# A minibinder against a Corynebacterium substrate-binding protein

The starting design is a 74-residue minibinder with two helices. Its first helix makes most of the contacts with the target, a transporter substrate-binding domain-containing protein from Corynebacterium.

Target sequence: MKLSPKRAVVAGSLSLATALGGCSALPKDADGSYERARGNTLVVGVSPHEPWTEVDPSTGEVTGSEARLVEGFADSIGAGVDWRVGPETELAQWMEDGDIDVAIGGLEADSPWTDQLALTRPYEKVEDDAGKTHKMVMGVGLGENKMLVELERYLSEEEH

Starting binder: DIIRDRLRLLINNHNGQQKQLRKLLRRLKRLKKKKKRKKEQQIVQKEIIIIIIKQIITLILIIITIIYIIINDR

On helix 1, D5 and R8 form salt bridges with target R121 and E152, respectively. L9 rests against target N145 and V149, N12 and N13 hydrogen-bond to target N145, and K19 and R22 reach target E96. Helix 2 lays L61, I64 and Y68 against nonpolar residues near the target's N-terminus.

All structures and binding outcomes here are computed, not measured. Each variant is built on the template, the best design so far.

## The middle of helix 1

For L9I with N12Q, predicted binding is much lower. The template's N12 hydrogen-bonds to target N145 and the G143 backbone, a geometry that longer glutamine may not match. The variant has no reliable pose, so neither edit can be singled out.

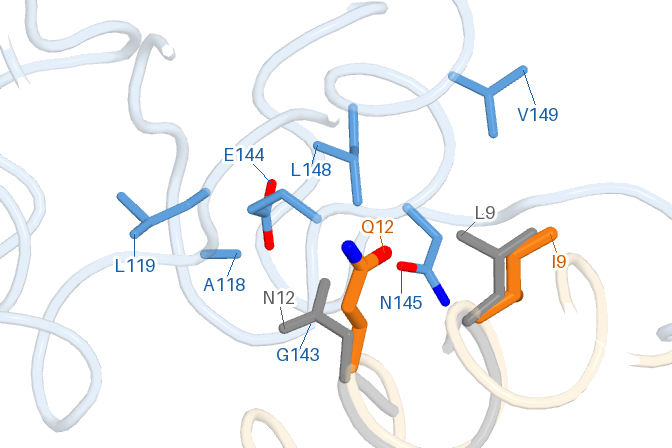
L9I and N12Q overlaid on the template's pose near target G143, N145 and V149, with old side chains gray, new ones orange and target residues blue. Each close-up shows one of several predicted models, with close polar atoms joined by dashes; some don't hold up in repeat predictions, and the text doesn't count them.

Bearing L9V and N13Q, the binder is predicted to bind less strongly. Valine keeps the backbone hydrogen bond to target N145 but falls short of target V149, while Q13 only grazes target P27 and N145, losing its hydrogen bond. Either edit could contribute.

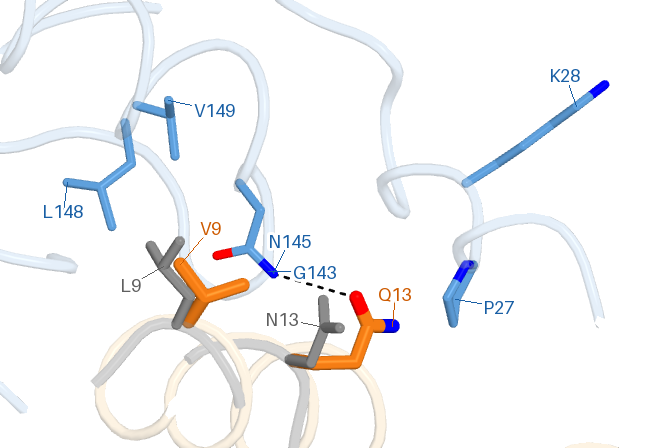
L9V and N13Q beside target P27, N145 and V149.

One would expect the variant with L9I, K19E, K23P and I64V to bind far more weakly than the template. No dependable pose emerges. K19 pairs with target D31 and lies against target E96, so glutamate there plausibly meets repulsion. Proline may also disrupt helix 1.

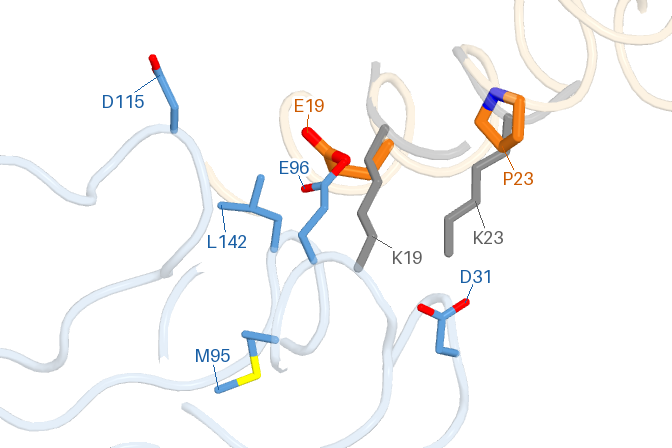
K19E and K23P overlaid on the template's pose near target D31, M95 and E96.

## Helix 2 and its partners on helix 1

Under N12R, N72W, D73I and R74K, predicted affinity drops sharply, and the binder cannot be placed with confidence. The C-terminal positions have little or no target contact in the template. Suspicion therefore falls on bulky arginine replacing N12 against target G143 and N145.

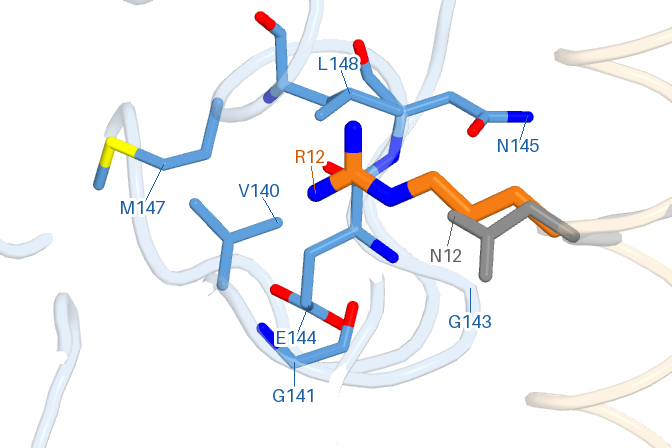
N12R overlaid on the template's pose near target G143 and N145.

For L9S with L61M, computed binding is much lower, and the pose is uncertain. Small, polar serine probably cannot replace leucine's packing against target N145 and V149, although L61's contact with target A17 is also at stake.

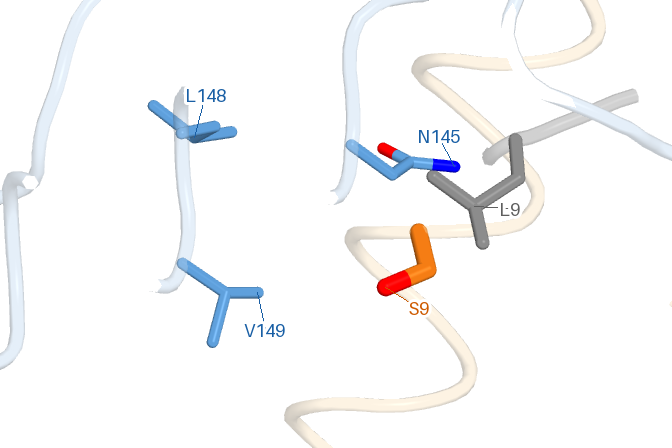
L9S beside target N145, L148 and V149.

Bearing I2Y and Y68K, the binder is predicted to bind more strongly. Position 2 has no lasting target contact before or after, and K68 gives up tyrosine's packing against target V10, so these contacts do not explain the gain.

Both edits are carried forward. In this new template, N13, T58 and L61 gather against target P27, and Q20 rests on target A30.

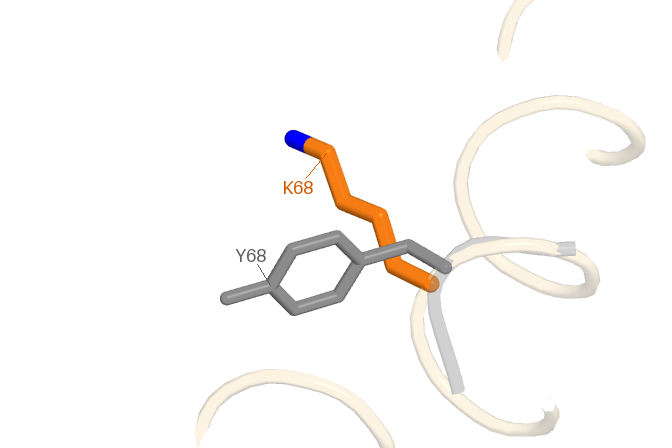
Y68K, with the old binder overlaid on the new pose and no target residue near enough to draw.

## Along the polar face of helix 1

One would expect the variant with D5E, R8M, L10Y and N13T to bind far more weakly. The salt bridges to target R121 and E152 vanish, as does packing by Q20, T58 and L61. Y10 gains contact with target L26 and P27, and T13 still hydrogen-bonds to target N145, but these apparently cannot compensate.

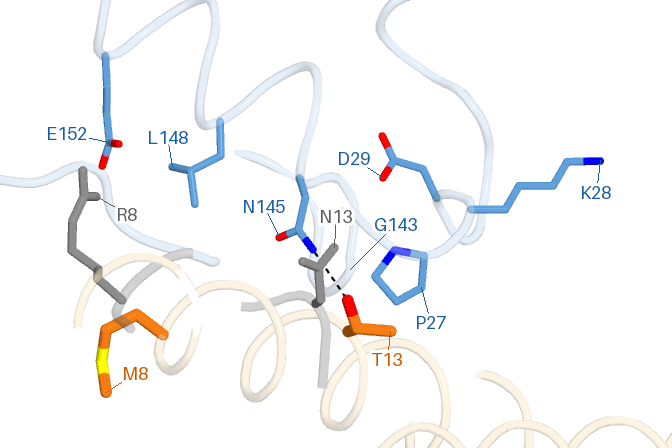
N13T and R8M beside target P27, N145 and E152.

Under N12Y, G16V, K23R and T58M, modelled affinity falls steeply, leaving no trustworthy pose. N12 and G16 both face the target loop around G143, where larger side chains may prevent a close approach.

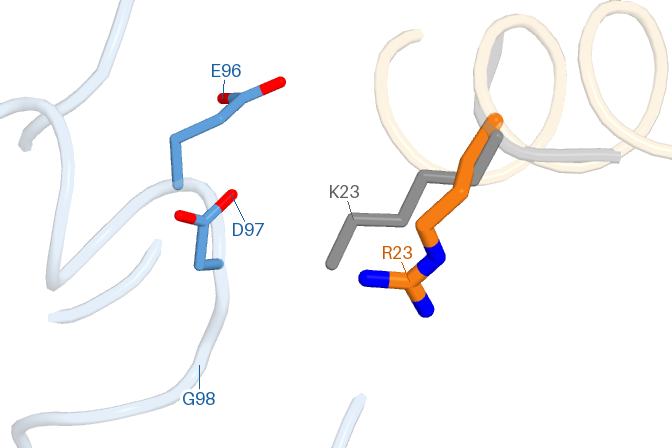
K23R overlaid on the template's pose near target E96, D97 and G98.

For R8K, L10E, K23H and T58R, predicted binding is much lower. K8 keeps the salt bridge to target E152, and H23 engages target E96 more fully. However, the pose shifts, E10 and R58 leave target P27, and D5 parts from target R121. Added contact in one place seems not to offset losses elsewhere.

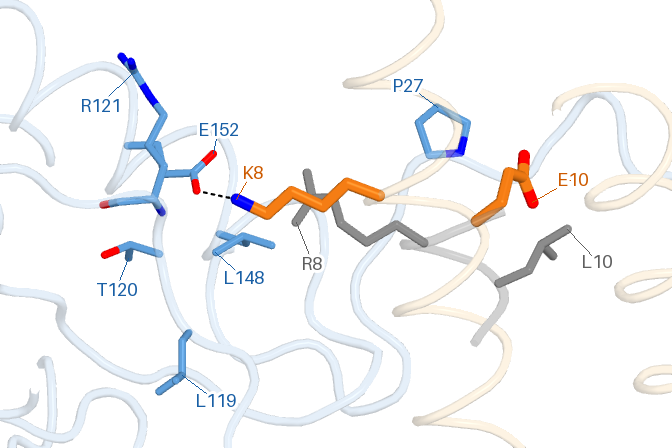
R8K and L10E beside target P27, R121 and E152.

Bearing R8S, K19Y, R26Q and K54N, the binder is predicted to bind much less strongly. Its placement is unresolved. Each edit removes a positive charge, which may matter because the template's R8 pairs with target E152, while K19 and R26 lie near acidic target E96.

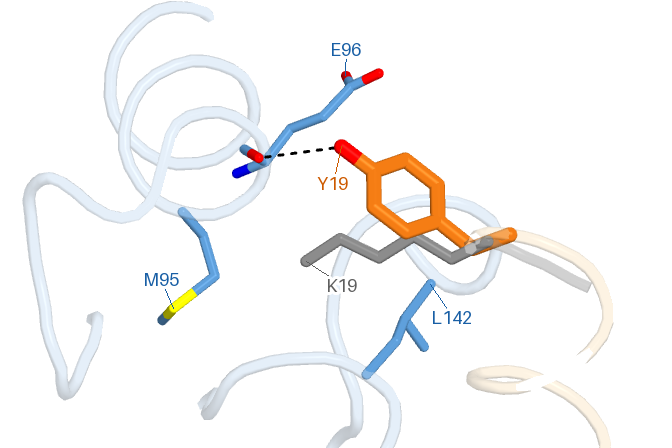
K19Y beside target M95, E96 and L142.

One would expect the variant with R8S and N13D to bind far more weakly. Serine loses the bridge to target E152. D13 still hydrogen-bonds to target N145 but leaves target P27 and the K28 backbone, and packing by Q20, T58 and L61 disappears. Keeping that hydrogen bond seems insufficient to hold the surrounding interface.

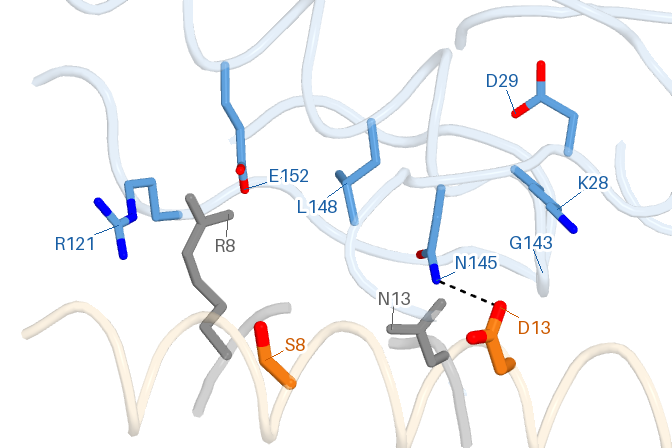
N13D and R8S beside target K28, N145 and E152.

Under D5L and G16W, computed affinity goes down. Leucine cannot form a salt bridge with target R121. Tryptophan covers target A30, L142 and G143, but the pose shifts and N12 loses its backbone-to-backbone hydrogen bond with target G143. The large ring may act as a wedge.

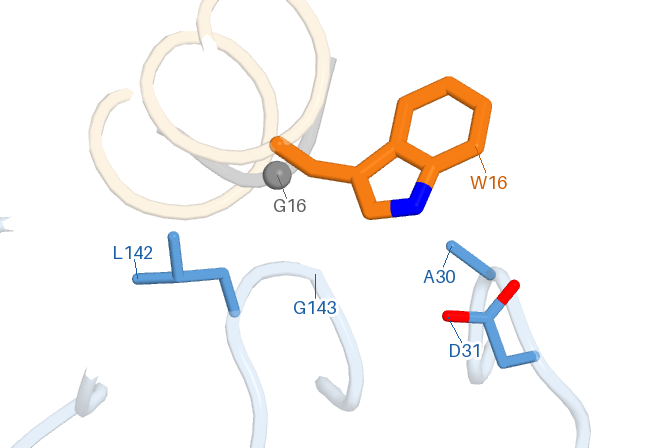
G16W beside target A30, L142 and G143.

## Around target P27 and the N145 helix

For L9Q with N13Q, predicted binding is lower. Q9 preserves leucine's contacts, though with a polar group beside nonpolar target V149. Q13 loses the hydrogen bonds to target K28 and N145, and T58 and L61 no longer pack against target P27. Glutamine may be too long for position 13.

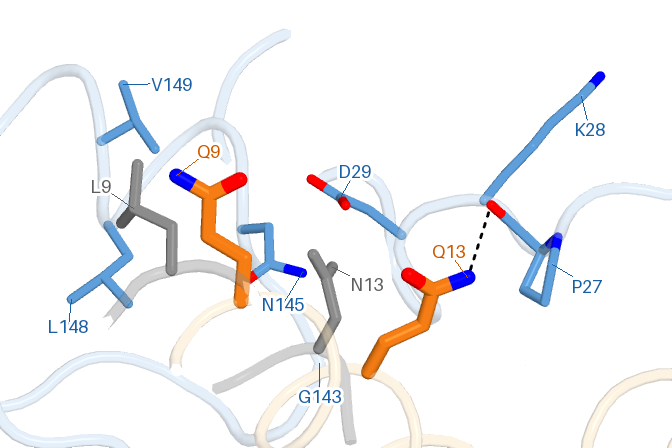
N13Q and L9Q beside target P27, N145 and V149.

Bearing R8F and I57F, the binder is predicted to bind less strongly. The rings settle against target L148 and L20, respectively, and R6 and L10 gain packing on target L26. The lost salt bridge to target E152 plausibly outweighs these additions.

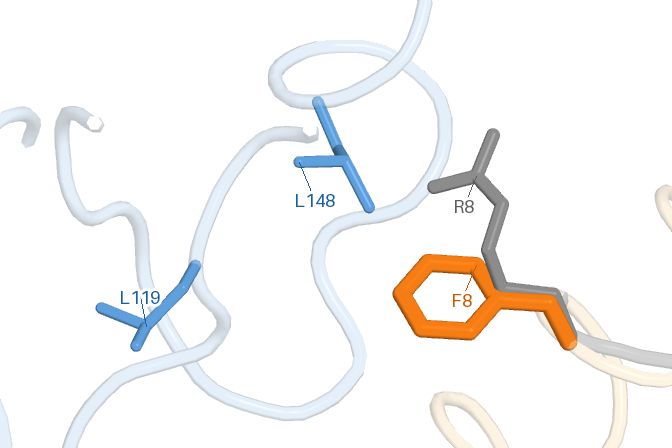
R8F near target L119 and L148, with the old binder overlaid on the new pose.

One would expect the variant with L9F and I57A to bind more weakly. F9 keeps leucine's contacts and adds target L148, while A57 lies against target L20. L61 loses its packing on target P27, but otherwise the contacts offer little explanation.

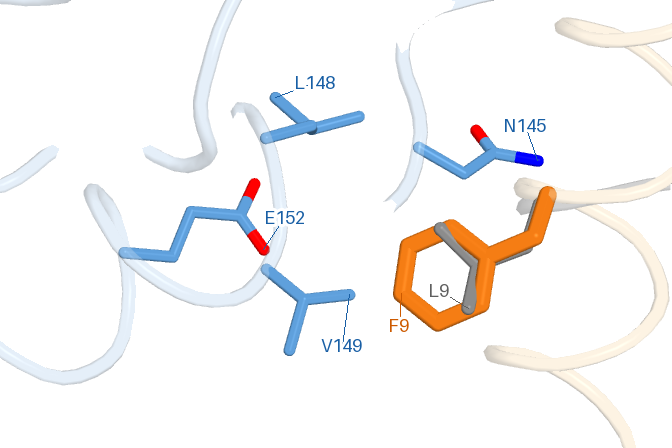
L9F beside target N145, L148 and V149.

Under N13A, L59K, L61M and R74Q, predicted affinity goes up. Alanine gives up the hydrogen bonds to target K28 and N145 but stays against target P27. L9 and L10 now pack against target L26, and R6 hydrogen-bonds to the backbone of target S24. M61 leaves target P27 and only brushes target A25, while K59 and Q74 make no lasting contact. A smaller residue 13 may let helix 1 seat better, though no variant isolates it. All four edits enter the template.

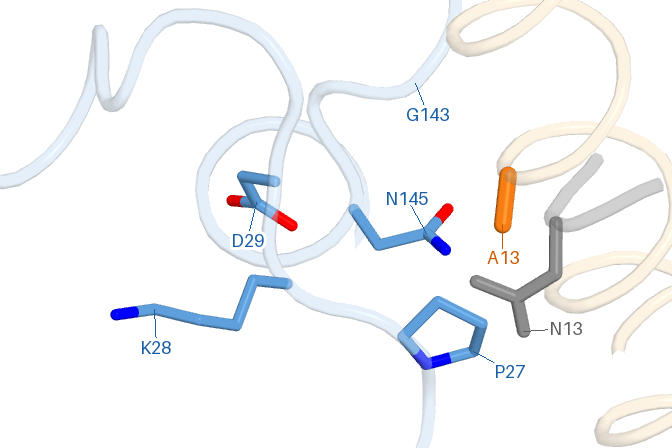
N13A beside target P27, K28 and N145.

## The assembled interface

The best design overall carries I2Y, N13A, L59K, L61M, Y68K and R74Q, and is predicted to bind more strongly than the start, with a confidently modelled interface.

Final binder: DYIRDRLRLLINAHNGQQKQLRKLLRRLKRLKKKKKRKKEQQIVQKEIIIIIIKQIITKIMIIITIIKIIINDQ

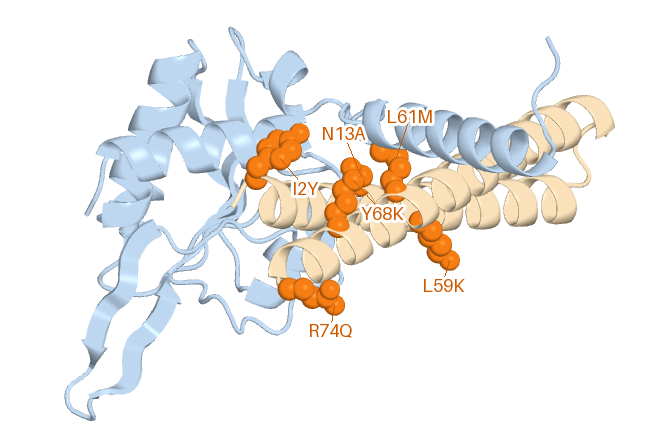
The whole final complex, with the target pale blue, the binder pale orange and side chains that differ from the start as orange spheres.

The predictions favor an interface carried by helix 1, although every variant combines edits, so individual preferences are inferences. Charges should complement the target: D5 for target R121, R8 for target E152, and K19 and R22 near target E96. Between them, leucine suits position 9 against target L26, N145 and V149, and compact, hydrogen-bonding asparagine suits position 12 against target G143 and N145. L10, small A13 and helix 2's T58 enclose target P27.

The predictions argue against removing those charges, enlarging positions 12 or 16, replacing L9, or putting glutamine, threonine or aspartate at position 13. They also disfavor extra aromatic packing that comes at the cost of a salt bridge or the close fit to the target's G143 loop.